Interviewer: The site on this bacterial AIG2 family protein mixes aromatic and aliphatic side chains with charged groups and loop backbone, so a binder must cover greasy surface without stranding polar atoms away from water.

The target sequence is: MNKTDNEIYLRLFVYGTLKRGFWNHDRFCSRAVNIEPATTWGRLYHLPAGFPALEVPETCILAHGTADPIADARTQNSAELSGNAMAQPDGDWDLVHGELMTFANPAFDLPPIDRLEGFNPDGRSMYRRVLVTVSSENQIRPVWLYHYDLGHNGQRVASGQWNQA

The starting design, a helical minibinder of 79 residues, is: MSEEEREIREKFREQVFKLAAETLEMTEEIQELYDEFFDENEEEIDEFVDDALKDPKLFREIRNQIFKSFLIYLLEKLQ

Structure prediction before any mutation:
């Protein structure tokens, strides 16, 4: 009873069709208990096949996703951020604008999103789910997102805002 | 399944194949996996068809998602 480590909320940063007002939102994100605007460092792309991708700096990756959403929520909650965690990283990176979504039941809420994005912790993945620092409402927090490291074949969206609906 | 749903599903199957042919070498193995993808993922594809029925302006974006799902399927099968 007095051990309170069983809050298992998971935070996800979304930058494409999962955002509010975009067509995947209602099926996959309607159970989010909180949604707020957020930013992170990266390169946002339109891929040639027409879907979005986000590359983040390797130096910004705090952890890698697993097959266990509960364990991943605990990894998120135990992550320690440096005082400069949202400092602009070295290199040619943009401030990417998206939404931070909080899920109260990640064991139920996260696996459908992992499948949609092609994250496969037991094999080859199209997108890897990684933990990074995200800024929202004057706070910095560790948050999961889907990272694609082959985006150079796409068209960079230097504004950091994916607006295709 | 309604006639509209059937027509949308057939259009997706045709246009996603076209995207795949523009992106990949469509060997007999890949073509067989394409057919298997549509057969084995019927429920998921039906959900996308329903999305397109509810908002026809999204047909192209949903087609692109189905193509992404096919690429994910290929990664699983062609280890």
């Amino acid at each position: 009873m007095n051990k309170t480590d069983n809050e298992i909320y998971l935070r996800l940063f979304v930058y494409g069709t999962l955002k509010r007002g975009f067509w995947n939102h209602d099926r996959f994100c309607s159970r989010a208990v909180n949604i707020e605007p957020a930013t992170t460092w990266g390169r946002l792309y339109h891929l040639p096949a027409g879907f979005p991708a986000l590359e983040v700096p390797e130096t910004c990756i705090l952890a890698h996703g697993t097959a266990d959403p509960i364990a991943d929520a605990r990894t998120q909650n135990s992550a320690e951020l440096s005082g400069n965690a949202m400092a602009q990283p070295d290199g040619d990176w943009d401030l990417v604008h998206g939404e931070l979504m909080t899920f109260a039941n990640p064991a139920f809420d996260l696996p459908p999103i992992d499948r949609l994005e092609g994250f496969n912790p037991d094999g080859r993945s199209m997108y890897r789910r990684v933990l990074v620092t995200v800024s929202s409402e004057n706070q910095i927090r560790p948050v999961w997102l889907y990272h694609y490291d082959l985006g150079h074949n796409g068209q960079r969206v230097a504004s950091g805002q994916w607006n295709q609906a | 399944m309604s006639e509209e749903e059937r027509e949308i599903r057939e259009k997706f199957r045709e246009q996603v194949f076209k995207l795949a042919a523009e992106t990949l070498e469509m060997t007999e193995e890949i073509q067989e996996l394409y057919d298997e993808f549509f057969d084995e993922n019927e429920e998921e594809i039906d959900e996308f068809v329903d999305d397109a029925l509810k908002d026809p302006k999204l047909f192209r974006e949903i087609r692109n998602q189905i193509f992404k799902s096919f690429l994910i399927y290929l990664l699983e099968k062609l280890q």

What kind of evidence do we have?

Designer: Every structure and outcome here is a computed prediction, with no experiment behind it. Each step makes swaps in the working design, meaning the best binder so far.

Interviewer: What happens with D51N+L71I?

Designer: It is predicted to bind far worse, so the starting design stays. Binder Asp51, on helix 2, forms a salt bridge with target Arg27, and binder Leu71, on helix 3, rests against target Met126. Asparagine removes the charge and isoleucine branches nearer the backbone. Either could hurt, but the variant has no reliable bound arrangement to inspect.

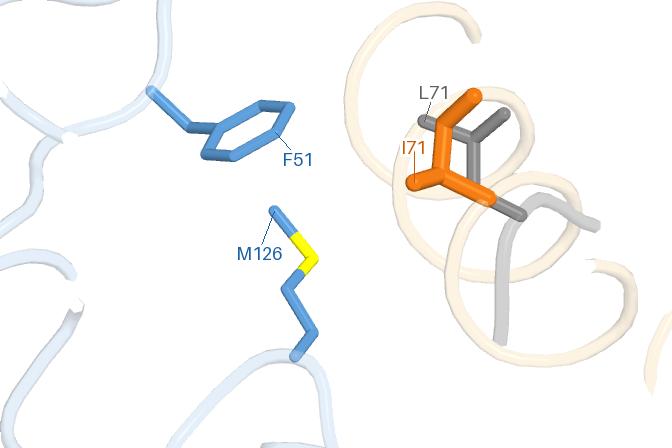
L71I beside target Phe51 and Met126, with the old side chain gray, the new one orange and target residues blue. Only one of the repeated predictions is pictured each time, with dashes for its possible hydrogen bonds; the text follows the consensus of the predictions, so the two can differ.

Interviewer: And E61K+L71K?

Designer: This too is expected to be a much weaker binder, and is dropped. Binder Glu61 originally lies against target Trp23 and Ala165. The swaps reverse its charge and put another charge where leucine meets target Met126. Burying lysine there is plausibly costly, though the new placement is uncertain.

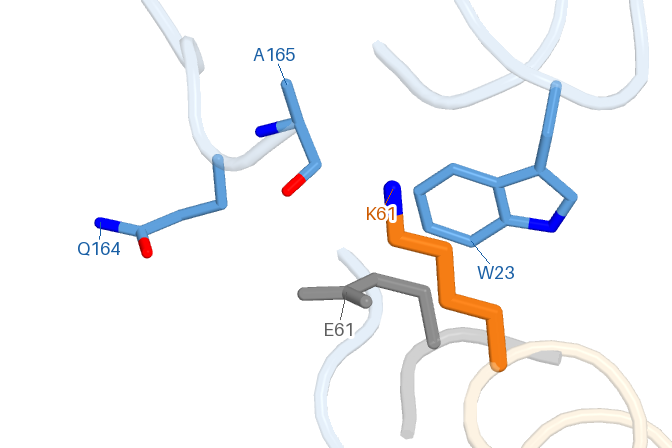
E61K with target Trp23, Gln164 and Ala165.

Interviewer: How does E47D+K68N fare?

Designer: Far worse in predicted binding, so neither swap stays. Binder Glu47 pairs with target Arg27, while binder Lys68 runs along target Phe51, Met126 and Tyr127 and forms a salt bridge with Glu117. Both replacements are shorter and may fail to reach, and asparagine is uncharged. No convincing complex emerges.

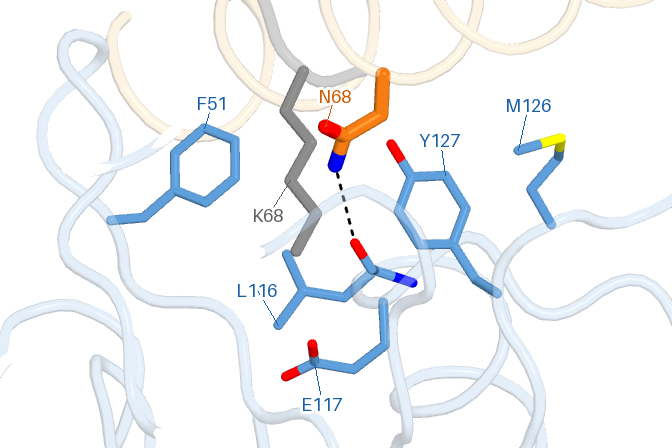
K68N among target Phe51, Leu116, Glu117, Met126 and Tyr127.

Interviewer: What about T23N+I62V?

Designer: It is predicted to bind better and becomes the working design. On helix 1, binder Thr23 has no consistent partner, whereas asparagine grazes target Pro48 and Ala49. Binder Val62 meets target Trp23, as isoleucine does. Binder Phe48 also gains contact with target Leu116, and binder Asp51 with target Trp23. The smaller valine may let its neighbors settle closer, but the two swaps cannot be separated.

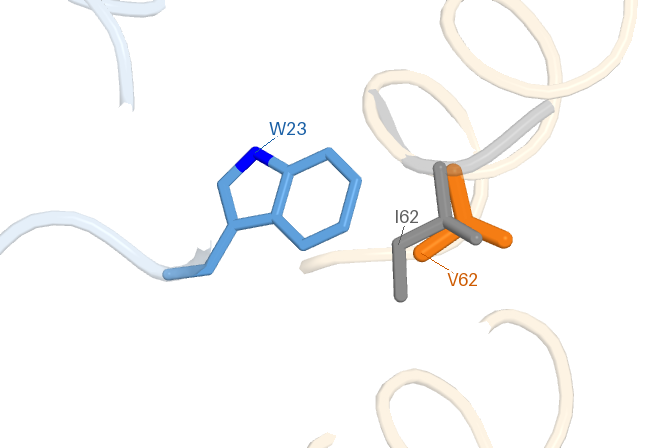
I62V next to target Trp23.

Interviewer: What does F67Y+Q79N do?

Designer: Predicted binding is about the same, and the working design stands. Either ring at binder position 67 lies on target Ala49, so the hydroxyl seems to add little. At the binder's tail, Asn79 meets target Arg124 more fully than glutamine does, but losses elsewhere, including binder Asn64 against target Gly50, may offset that.

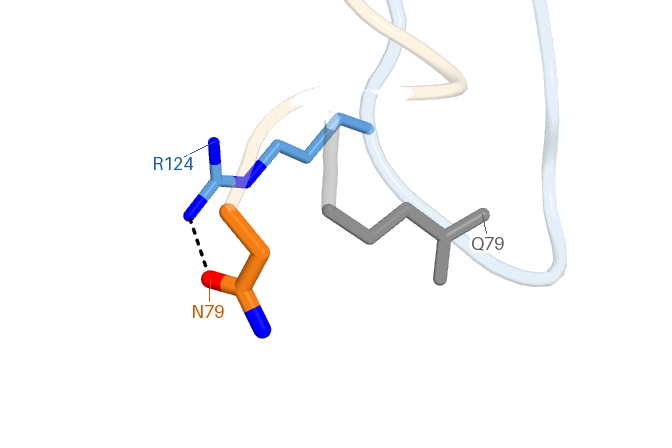
Q79N beside target Arg124.

Interviewer: And V62I+Q65E?

Designer: That is expected to be a weaker binder and is set aside. Binder Gln65 sits against target Trp23 and Leu116; glutamate instead hydrogen-bonds to target Asn24. The restored binder Ile62 loses touch with Trp23, as does binder Phe48. Since isoleucine reaches that ring in the starting design, I suspect the new charge beside a nonpolar patch.

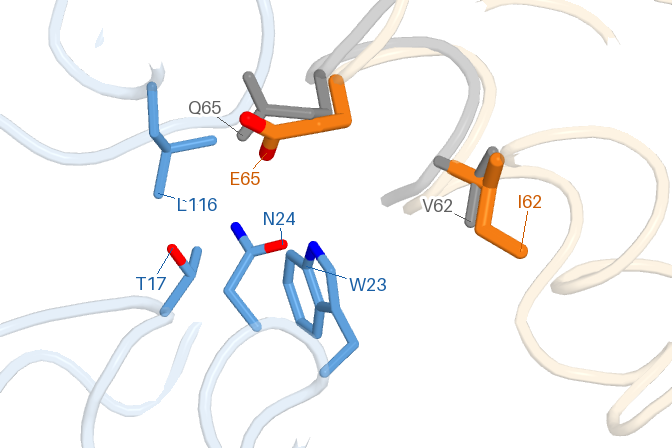
Q65E+V62I with target Thr17, Trp23, Asn24 and Leu116.

Interviewer: How about L58Y+F67Q?

Designer: It is predicted to bind worse, so both originals stay. Binder position 58 still touches target Trp23, and 67 still touches target Ala49, although binder Phe48 leaves target Leu116. More polar side chains may cover these surfaces less well, but other contacts appear, so the explanation is incomplete.

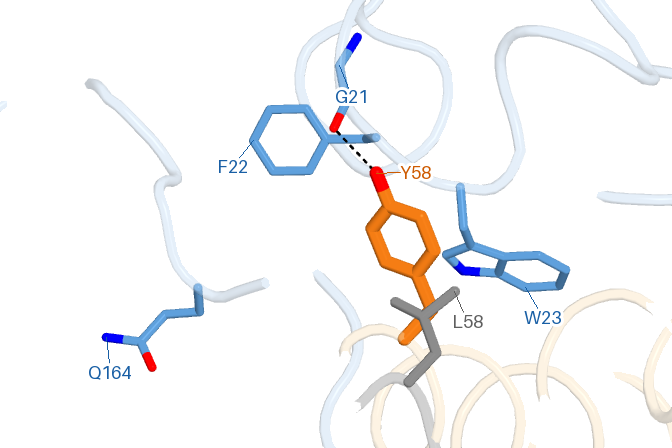
L58Y near target Gly21, Phe22, Trp23 and Gln164.

Interviewer: What comes of E61G+N64D?

Designer: Expected binding is essentially unchanged, and the pair is not kept. Binder Glu61 lies against target Trp23 and Gln164, whereas glycine offers a backbone hydrogen bond to Trp23. Binder Asn64 rests on target Gly50, while aspartate only brushes that stretch. The new bond may compensate for lost packing.

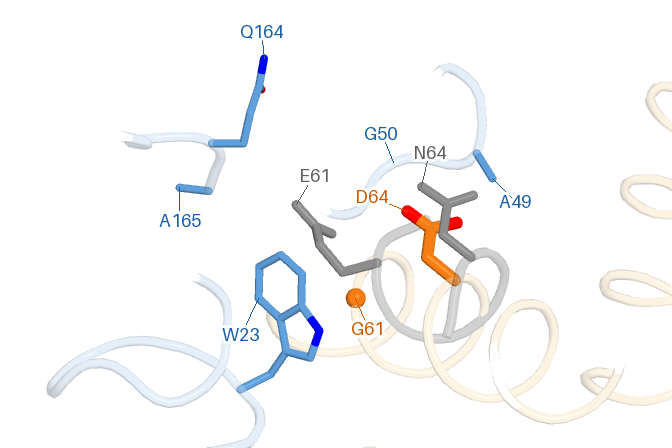
N64D+E61G with target Trp23, Ala49, Gly50, Gln164 and Ala165.

Interviewer: And E61Q+L71M?

Designer: This is expected to be a stronger binder, and both swaps enter the working design. Binder Gln61 stays on target Trp23 and hydrogen-bonds to the backbone of target Ala165, which binder Arg60 now also bonds to. Binder Met71 keeps leucine's contact with target Met126, though not with Phe51. Unlike glutamate, glutamine can donate a hydrogen bond, and methionine is flexible; either could contribute.

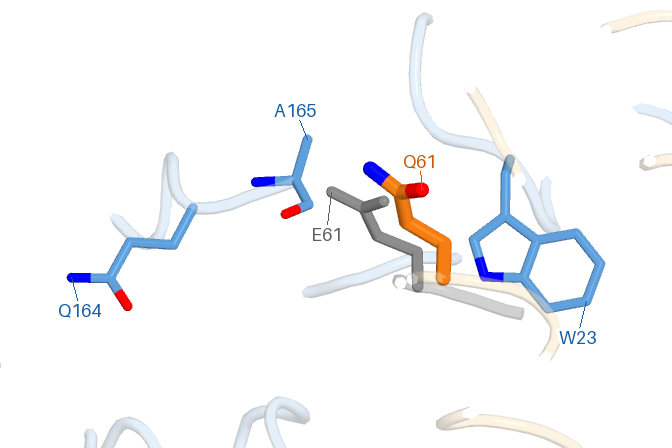
E61Q beside target Trp23, Gln164 and Ala165.

Interviewer: What is the result of R60W+K68L?

Designer: It is predicted to bind far worse and is discarded. The swaps remove the binder arginine that bonds to target Ala165 and the lysine that pairs with target Glu117. Leucine offers hydrocarbon but no charge, which suggests that greasiness alone is insufficient at 68. With no dependable bound structure, tryptophan's bulk remains a suspect too.

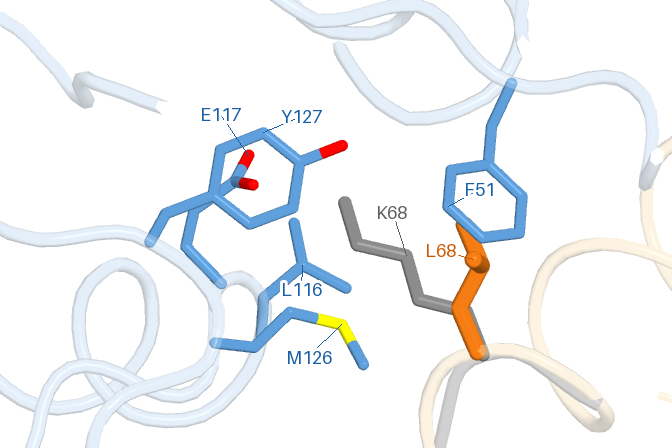
K68L, overlaid on the earlier design's pose, with target Phe51, Leu116, Glu117, Met126 and Tyr127.

Interviewer: How does E44Y+D51W compare?

Designer: A much weaker binder is expected, so the acids stay. Binder Glu44 and Asp51 form salt bridges with target Arg115 and Arg27, respectively. Tyrosine finds no lasting partner, and tryptophan merely leans on Arg27. Aromatic bulk apparently fails to replace that charge pairing on helix 2.

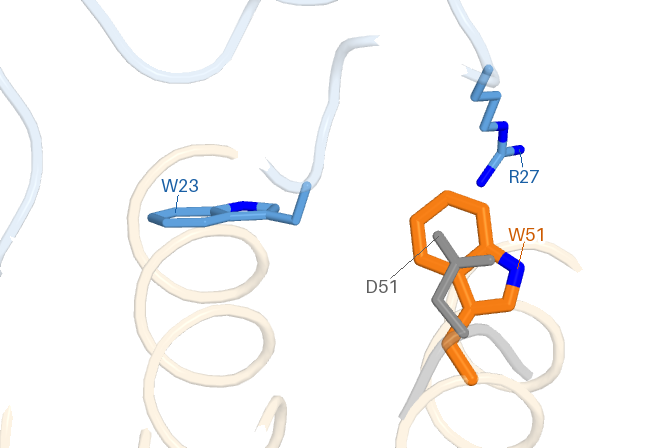
D51W with target Trp23 and Arg27.

Interviewer: What about N64W+K68V?

Designer: It is predicted to bind far worse, and the working design holds. Binder Asn64 hydrogen-bonds to the backbone of target Ala49, where tryptophan may be too large. Valine at binder position 68 cannot make lysine's salt bridge to target Glu117. These are inferences from the old contacts, since the variant cannot be placed reliably.

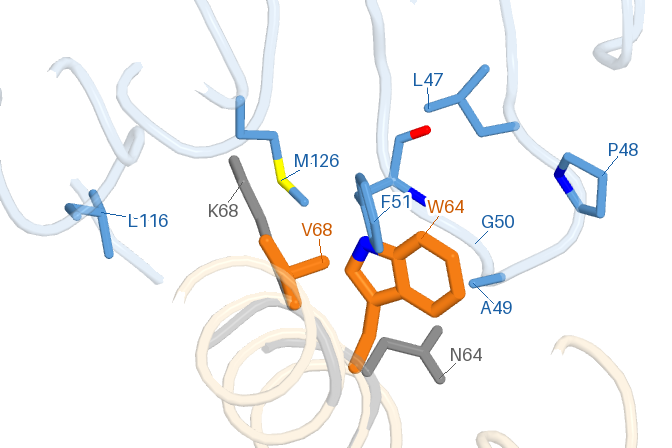
N64W+K68V, overlaid on the earlier design's pose, with target Leu47, Pro48, Ala49, Gly50, Phe51, Leu116 and Met126.

Interviewer: And L19F+L75F?

Designer: It is predicted to bind about equally well and is not adopted. Binder Phe19 rests on target Ala49, which leucine only skims. Binder Phe75 extends leucine's contact with target Met126 to Arg124 and Ser125. However, binder Ile72 leaves Met126 and binder Arg60 loses its bond to target Ala165, so the larger rings seem to trade one contact for another.

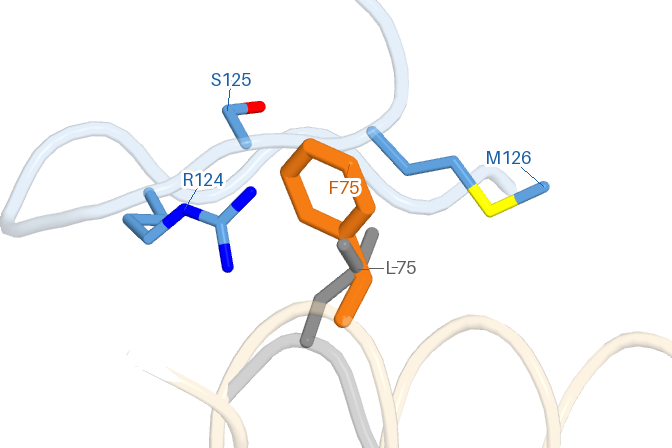
L75F beside target Arg124, Ser125 and Met126.

Interviewer: What happens with F67G+K68V?

Designer: It is expected to be a far weaker binder and is rejected. Glycine removes the binder ring that covers target Ala49, and valine again removes the charge facing target Glu117. Both also favor helices less, so helix 3 itself may suffer. No trustworthy arrangement emerges to distinguish these explanations.

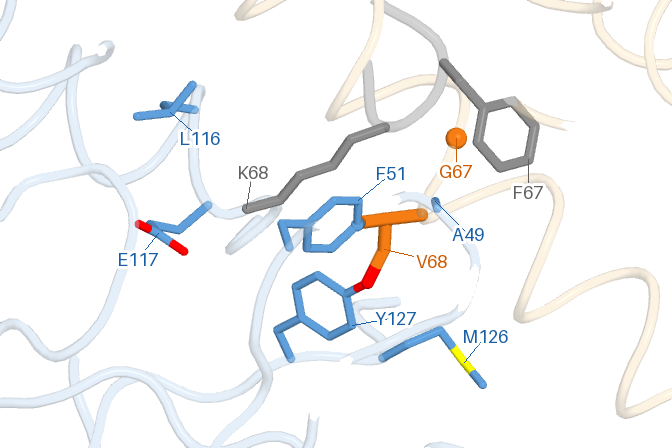
K68V+F67G with target Ala49, Phe51, Leu116, Glu117, Met126 and Tyr127.

Interviewer: How about R60N+M71Q?

Designer: The pair is predicted to bind worse and is left behind. Binder Asn60 lacks arginine's bond to target Ala165, probably for want of length. Binder Gln71 still touches target Met126, but an amide is plausibly a poorer partner than methionine for that nonpolar side chain.

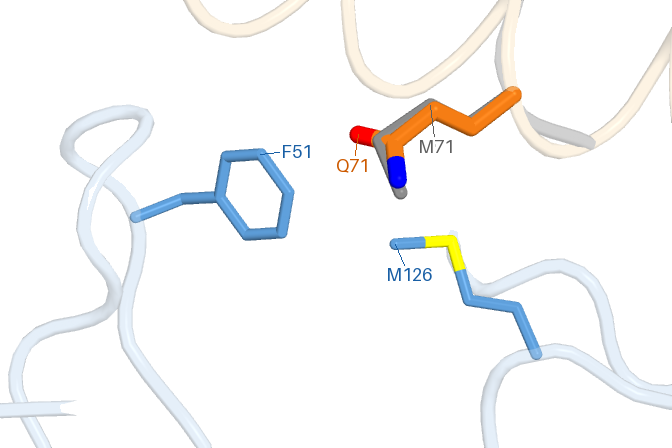
M71Q near target Phe51 and Met126.

Interviewer: And F48L+I72T?

Designer: Predicted binding is far worse, so neither is retained. Binder Phe48 lies against target Arg27 and Phe28, while leucine scarcely reaches Arg27. Binder Ile72 spans target Glu117, Gly118 and Met126, whereas the smaller, polar threonine keeps only Gly118. Thinner packing at either place could explain the decline.

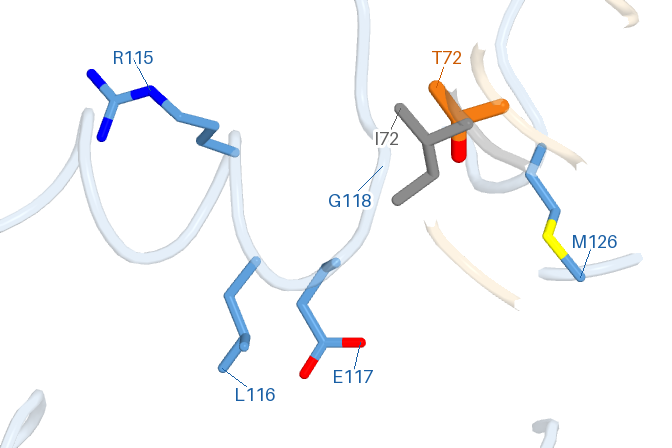
I72T with target Arg115, Leu116, Glu117, Gly118 and Met126.

Interviewer: What does D39E+F48A give?

Designer: It is expected to be a stronger binder and becomes the working design. Neither acid at binder position 39 holds a target contact. Binder Ala48 sits against target Trp23 instead of Arg27 and Phe28. Binder Asp51 now hydrogen-bonds to Trp23, and binder Gln61 to its backbone, although binder Glu44 loses its salt bridge to target Arg115. Removing the phenyl ring may allow a closer fit around the tryptophan, but that swap is never seen alone.

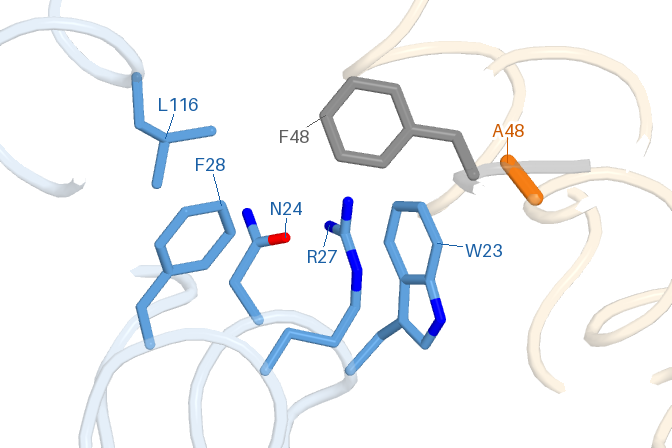
F48A among target Trp23, Asn24, Arg27, Phe28 and Leu116.

Interviewer: Which design is best overall?

Designer: The one carrying T23N+D39E+F48A+E61Q+I62V+L71M. It is predicted to bind far better than the start, with a confidently modelled interface.

Its sequence is: MSEEEREIREKFREQVFKLAAENLEMTEEIQELYDEFFEENEEEIDEAVDDALKDPKLFRQVRNQIFKSFMIYLLEKLQ

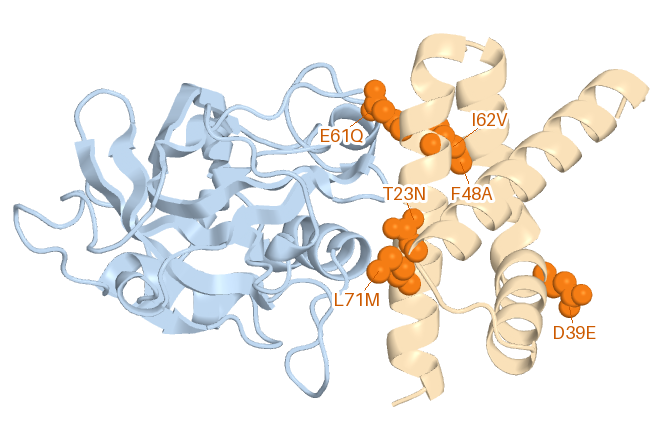
The final complex, with the target pale blue, the binder pale orange and side chains that differ from the start as orange spheres.

Interviewer: So what does this target want from a binder?

Designer: The predictions favor a close fit around target Trp23, with small or aliphatic side chains at binder positions 48, 58 and 62, and hydrogen bonding from binder Asp51, Gln61 and Gln65, the last to target Asn24. They favor a long, positive side chain at binder position 68, where lysine lies along target Phe51 and Tyr127 and pairs with Glu117. Nonpolar binder Met71, Ile72 and Leu75 cover target Met126, while binder Phe67, Leu19 and Asn23 meet target Ala49.

Because the swaps come in pairs, individual blame is tentative. Still, every step that replaces binder Lys68 or Asp51 is predicted to bind far worse. The predictions also discourage polar side chains at binder positions 71 and 72 and an acid at 65, and show no benefit from adding aromatic bulk.